# Reshaping a minibinder against ribosomal protein eS4

An asparagine that offers its backbone to a partner strand marks this site on small ribosomal subunit protein eS4 from Metallosphaera sedula. Around it lie leucines and a group of arginines.

Target sequence: MTHITRLEAPWFLRASKKEYKWTVRASPGPHPLGKSIPLGLLLRDYLAFTSSLKESKKIISDGKVLVDGRVRRDYKYPVGLMDVIAIPHADLYLRIVPDRARLLKPVKISEEESKFKLVRLLNKTLVKGGLLQFNLEDGRNLLISKESTEMFKLPTLTTLKISIPNQEILGVYGFKENVYVMAVGGKNAGIIGQLKRIQTSPYKTRRYSIVVIRSPDGSEYETNLENAMVIGEEKPEVKVE

Starting minibinder, 73 residues: MKKKNKIIDIGEITYKELLELLKKLLKKYGDYLILEEFKEEDNGEEYEVTIVTAPNGTEYEVRVLMEDYENYQ

Predicted complex (target, then binder):
Amino acid sequence: MTHITRLEAPWFLRASKKEYKWTVRASPGPHPLGKSIPLGLLLRDYLAFTSSLKESKKIISDGKVLVDGRVRRDYKYPVGLMDVIAIPHADLYLRIVPDRARLLKPVKISEEESKFKLVRLLNKTLVKGGLLQFNLEDGRNLLISKESTEMFKLPTLTTLKISIPNQEILGVYGFKENVYVMAVGGKNAGIIGQLKRIQTSPYKTRRYSIVVIRSPDGSEYETNLENAMVIGEEKPEVKVE
Amino acid sequence: MKKKNKIIDIGEITYKELLELLKKLLKKYGDYLILEEFKEEDNGEEYEVTIVTAPNGTEYEVRVLMEDYENYQ
């Protein structure tokens, strides 16, 4: 198979080792396999901003589209959870959020809202040379000083708020009673509410703990901890609906 | 109002030099660095580009030839 052969043979020996070392996600929980939307399809199929993939390709290759404040010229560029898409010439700004029906969907946001995003800390890894880092869910890495014991103590799945494009850490949000949580996967994807309890078990890994979320209408929903994203403490920190 | 980030173009270095740079910057700033990595192609050569952002917003742009990056590992 030509596509699979070209993609797999080079990556196994060359690209996969380097890319996985810097962006390695932990052992799989729910993998983000198929958890991305090619940028060209986003414009045509999710937004109807273009009527054809050829039109999408031209707009993107002309540098009209930014992802997290960076111009992306590849119409196959994979956008994923919490990415911020900007098309400034059209005054169009979007955040990618979970959707029950389509896995992910764009939400229209203001230009002001496009200047920050949320992203989770997925894994802690020790890189060559004894440096400690968190691998972030959107492919960023956070390299931590050994002298910074507070950052080192952050549990995985903690949410950071960062500025775009400057990448300043604006806030750190963990699981506490009544924090705002969004389900980012599973059958309840897209549900937003307040954290009511986390049901742990000595027989399950932490990521499979059950999180109970109460929506504003009083309904309660359950999801695994790995599917529960903290999006704010007293209020959501970003627009997600 | 915050000023725009200062951008320092380090240019092309080896992967080994990148690791040493990261250690220096982490010691200089003391807290953390944010790394954003992507690939670029220039004149038929493929690079791994790393944007290193310090806590004060200073950005360091680094390029490593993909061949060198792969050979180090």

At the start, binder residues D31, L33 and L35, in and just before strand 2, pair backbone to backbone with target S145, L143 and the asparagine, N141. The binder's first helix rests L22 and L26 on target L143, while its E36 and E59 form salt bridges with target R70.

Every structure and outcome here is computed, and none is measured. Each design is built from and compared with the baseline, the best design so far. All replacements are in the binder.

## Design 1: Y69F

Y69F removes the hydroxyl from a helix 2 tyrosine that has no lasting contact with the target. The replacement is predicted to impair binding and is dropped.

The model can no longer place the binder reliably. The old contacts do not explain why, though the hydroxyl may support the binder's own structure.

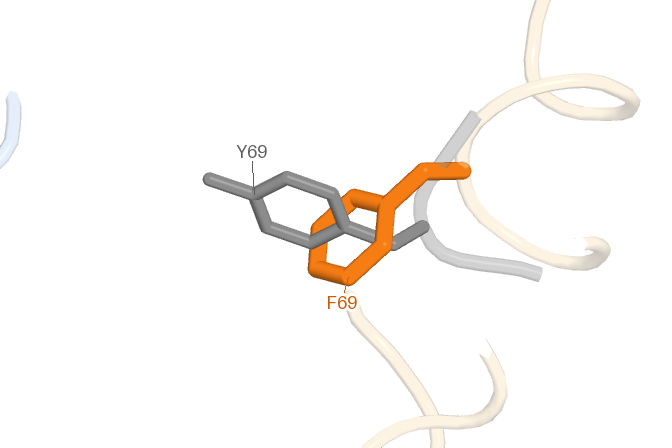
Y69F, with the old side chain in gray overlaid on the new pose and the new one in orange; target residues, blue in close-ups, are too distant to appear. Only one of the repeated predictions is pictured each time, with dashes for its possible hydrogen bonds; the text goes by what most predictions agree on, which may be fewer bonds.

## Design 2: L18F

L18F puts an aromatic ring in helix 1, where the leucine makes no persistent target contact. By the model, this design is more likely to bind, and it becomes the baseline.

F18 does not engage the target either, so the benefit is probably indirect. A larger hydrophobic side chain may fill out the binder's interior and steady the helix.

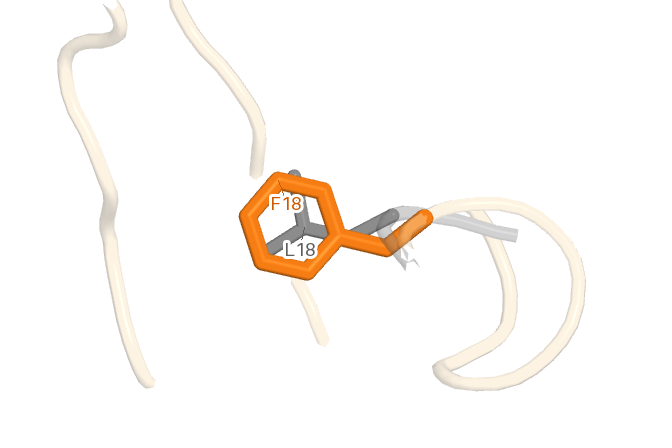
L18F, with no target residue near enough to draw.

## Design 3: Y15F, Y32G, E36D, P55K

Y15F alters a helix 1 residue lying against target K128. In strand 2, Y32G removes a tyrosine that contacts target L142, M151 and I169 and hydrogen-bonds to the I169 backbone. E36D shortens an acid that pairs with target R70 and R140 and hydrogen-bonds to Q167. P55K changes a loop residue grazing target E168. Together they are predicted to impair binding, so the baseline stays.

The binder docks differently: F15 meets target F152, G32 pairs with the backbone of target L126, D36 bonds to target N123, and K55 has no regular partner. Losing the ring and the acid's reach plausibly undermines the original arrangement, but the effects cannot be separated.

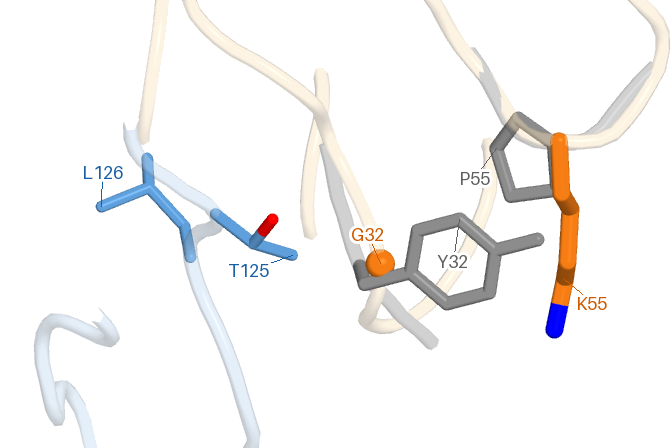
Y32G and P55K with target T125 and L126, the old binder overlaid on the new pose.

## Design 4: G57K

G57K adds a long, positive side chain in strand 4, where glycine only brushes target N166. Predicted binding is essentially unchanged, and glycine stays.

K57 forms a salt bridge with target E168, and the binder's N-terminal end gains contacts. However, binder Y32 and E36 lose their hydrogen bonds to target I169 and Q167. The gains and losses may cancel.

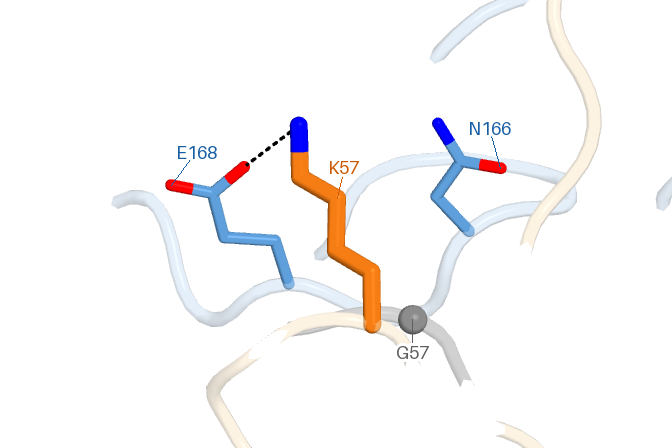
G57K with target N166 and E168.

## Design 5: D31Y, L35N, A54S

D31Y changes the loop residue whose backbone bonds to target S145 and S148. L35N replaces a strand 2 leucine that pairs with target N141 and leans on L143. A54S alters a strand 3 residue just reaching target N166. The model finds this design far less likely to bind, and it is discarded.

No dependable pose emerges. Backbone bonds need side chains that hold the backbone in place, and asparagine is less suited than leucine to both strands and hydrophobic packing. That makes L35N a suspect, although the other replacements may contribute.

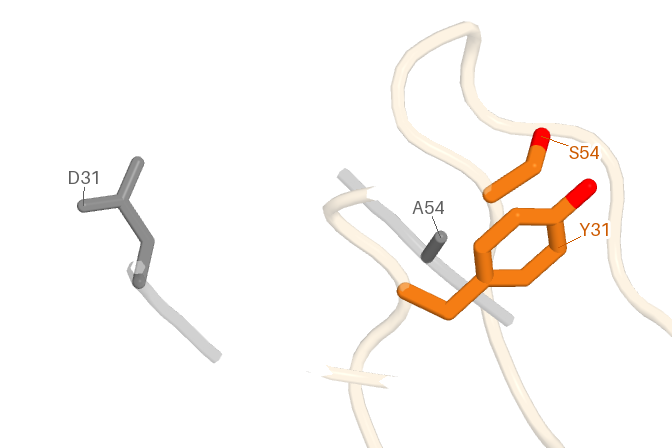
D31Y and A54S, the old binder overlaid on the new pose, with no target residue in drawing range.

## Design 6: E37H, F38Q, N43D

E37H replaces a strand 2 glutamate in faint contact with target N141. Neighboring F38Q and the loop replacement N43D change residues without settled target partners. The combination is predicted to improve binding, and all three enter the baseline.

H37 now hydrogen-bonds to target N141 and Q38 to target R72, while D43 stays unengaged and binder Y32 loses its contact with target M151. The new bonds probably extend the strand's hold along a polar surface, though no replacement is tested alone.

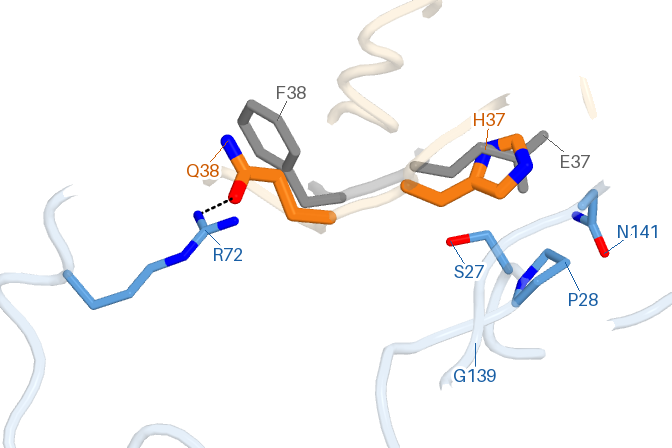
E37H and F38Q with target S27, P28, R72, G139 and N141.

## Design 7: I7T, D9K, P55K, V64I

I7T and D9K in strand 1 and V64I in strand 4 change residues with no sustained target contact. P55K again replaces the proline grazing target E168. The modelled chance of binding stays about level, and the set is not adopted.

K55 grazes E168 as proline does, and the other three still find no partner. Elsewhere, contacts gained with target G129 and R70 may offset those lost with K128 and L143.

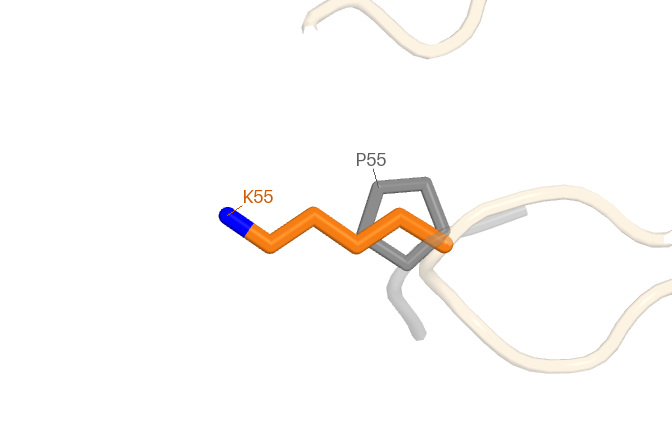
P55K, with no target residue close enough to show.

## Design 8: I7T, E45K, E48L, P55K

I7T and P55K return alongside E45K and E48L in strand 3. Of the old residues, E48 hydrogen-bonds to target S27, P55 skims target E168, and I7 and E45 make no stable contact. This design is more likely to bind, by the model, and all four replacements carry forward.

The contacts do not explain the gain: L48 gives up the S27 bond, no replacement finds a new partner, and several contacts with target K128 disappear. Leucine may stabilize the strand, or reduced negative charge may help.

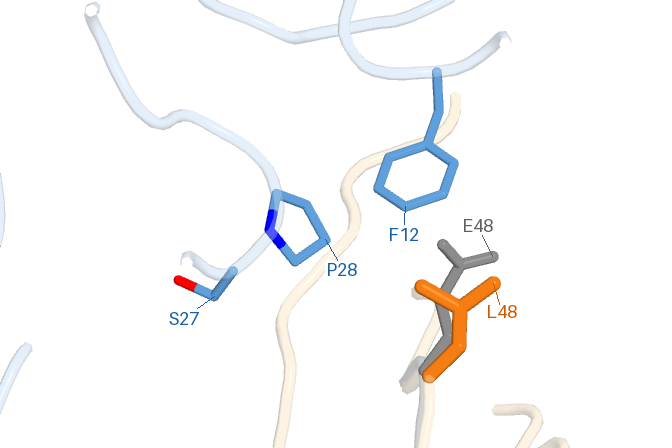
E48L with target F12, S27 and P28.

## Design 9: H37I

H37I exchanges the strand 2 histidine, which hydrogen-bonds to target N141, for a branched hydrocarbon side chain. It is predicted to impair binding severely, so histidine stays.

The binder's placement becomes uncertain. Isoleucine suits strands, but its side chain cannot hydrogen-bond. Because this is the only change, it suggests that position 37 needs a suitable polar partner for N141.

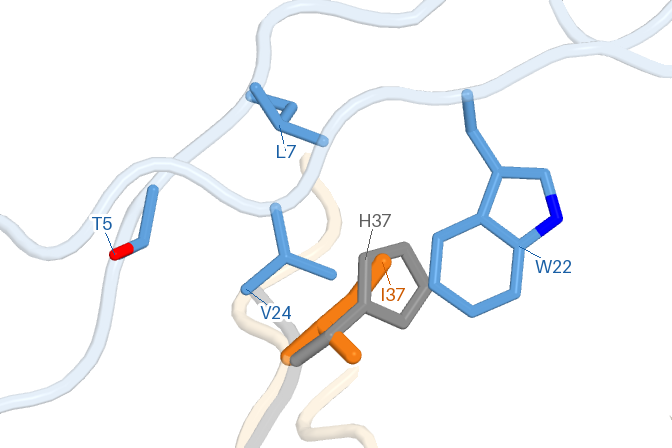
H37I with target T5, L7, W22 and V24, the old binder overlaid on the new pose.

## Design 10: N5I, L22I, H37I

N5I changes a loop residue brushing target N166, and L22I reshapes a helix 1 side chain nestled against target L131 and L143. H37I again removes the histidine bonded to target N141. Binding is far less likely in the model, and the baseline holds.

Again there is no trustworthy pose. H37I alone could account for that, so little can be concluded about its companions.

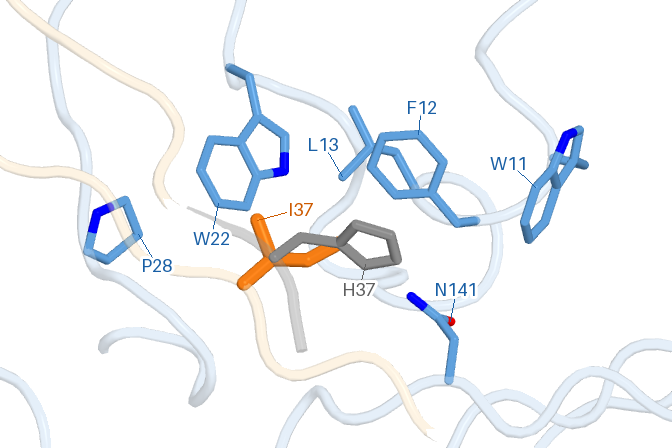
H37I with target W11, F12, L13, W22, P28 and N141.

## Design 11: E36D, H37V, K39L, L48I

E36D shortens the acid reaching target R70, R140 and Q167, and H37V replaces the partner of target N141. K39L and L48I alter strand residues without consistent target contacts. A large impairment of binding is predicted, and none is kept.

The model cannot settle on a complex. Valine probably shares isoleucine's shortcoming at position 37, and the shorter acid may add to it.

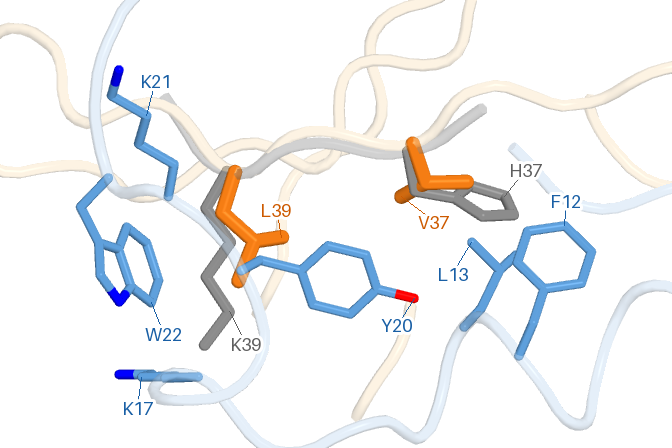
H37V and K39L with target F12, L13, K17, Y20, K21 and W22, the old binder overlaid on the new pose.

## Design 12: N5V

N5V places a small hydrophobic residue in the N-terminal loop, where asparagine lightly touches target N166. By the model, the design is about as likely to bind as the baseline, which is retained.

V5 sits against N166 and the pose shifts. Binder Y15 gains bonds to the backbone of target V24 and R25, while binder Y32, I34 and E36 each lose an interaction. This looks like an even trade.

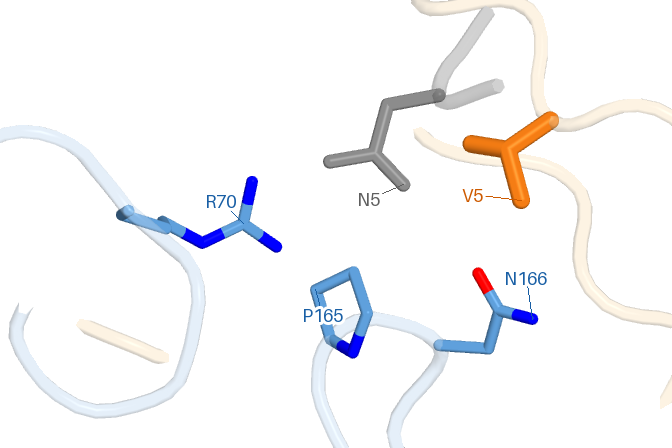
N5V with target R70, P165 and N166.

## Design 13: Y15F, Y32D, E36D, H37V

Y15F changes a residue now just reaching target V127. Y32D puts a charge where tyrosine covers target L142 and I169. E36D and H37V alter the partners of target R70, R140, Q167 and N141. These replacements are predicted to impair binding greatly and are set aside.

No pose is credible enough to interpret. Losing H37 may suffice, and aspartate is a poor chemical match for the hydrophobic patch beneath Y32.

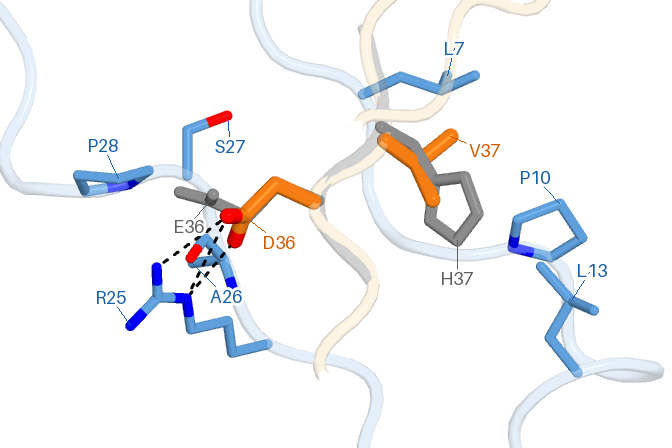
H37V and E36D with target residues including L7, L13, R25 and S27, the old binder overlaid on the new pose.

## Design 14: Y15F, Q38M, K39P

Y15F again alters the tyrosine skimming target V127. In strand 2, Q38M replaces the glutamine bonded to target R72, and K39P replaces a lysine with no regular partner. The prediction for binding hardly moves, and the baseline stands.

The pose, however, is different. F15 lies on target F152, as in design 3, M38 on target I4, T156 and L225, and P39 on target I4 and P155. The more hydrophobic surface seems to favor another docking arrangement, so this result does not show that the original one tolerates these replacements.

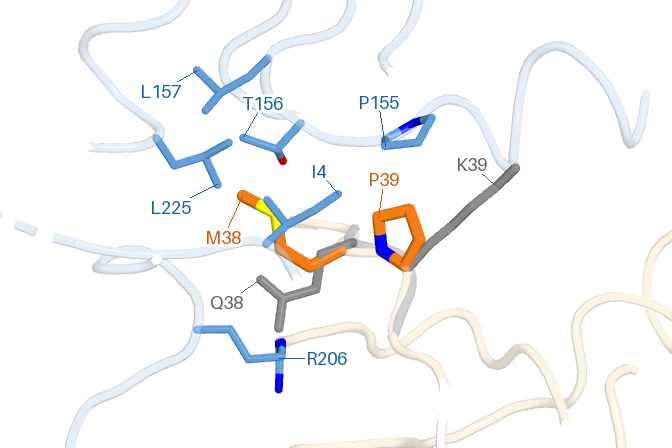
Q38M and K39P with target residues including I4, P155, T156 and L225, the old binder overlaid on the new pose.

## What the target wants

The best overall is design 8, carrying I7T, L18F, E37H, F38Q, N43D, E45K, E48L and P55K. By the model it is far more likely to bind than the start, and its interface is predicted with confidence.

Final sequence: MKKKNKTIDIGEITYKEFLELLKKLLKKYGDYLILEHQKEEDDGKEYLVTIVTAKNGTEYEVRVLMEDYENYQ

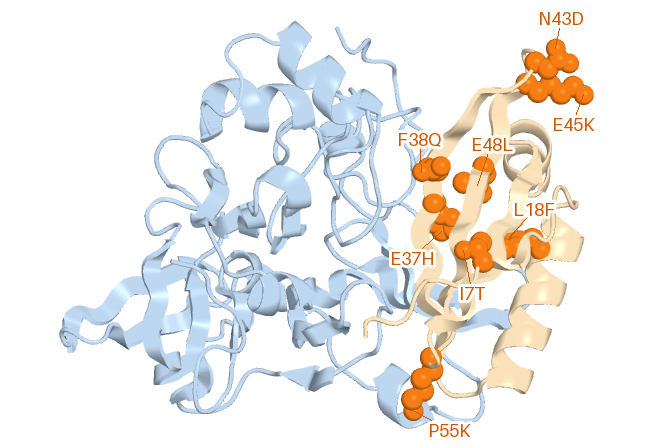
The final complex, with the target pale blue, the binder pale orange and side chains that differ from the start as orange spheres.

The predictions favor a binder whose backbone at positions 31, 33 and 35 pairs with target S145, L143 and N141. Hydrophobic side chains flank this pairing: binder L22, L26 and L35 cover target L143, and an aromatic Y32 covers target L142 and I169.

Farther along, they favor polar chemistry. Binder glutamates 36 and 59 meet target R70, with E36 also reaching R140, while binder H37 and Q38 hydrogen-bond to target N141 and R72. Single replacements give the clearest support to H37 and, through less obvious routes, to F18 and Y69.

The predictions argue against branched hydrophobic residues at position 37. Less certainly, since these changes come in groups, they discourage removing the ring at 32, making 35 polar or shortening the acid at 36. An extra contact at the rim brings no predicted gain here when established bonds are lost along with it.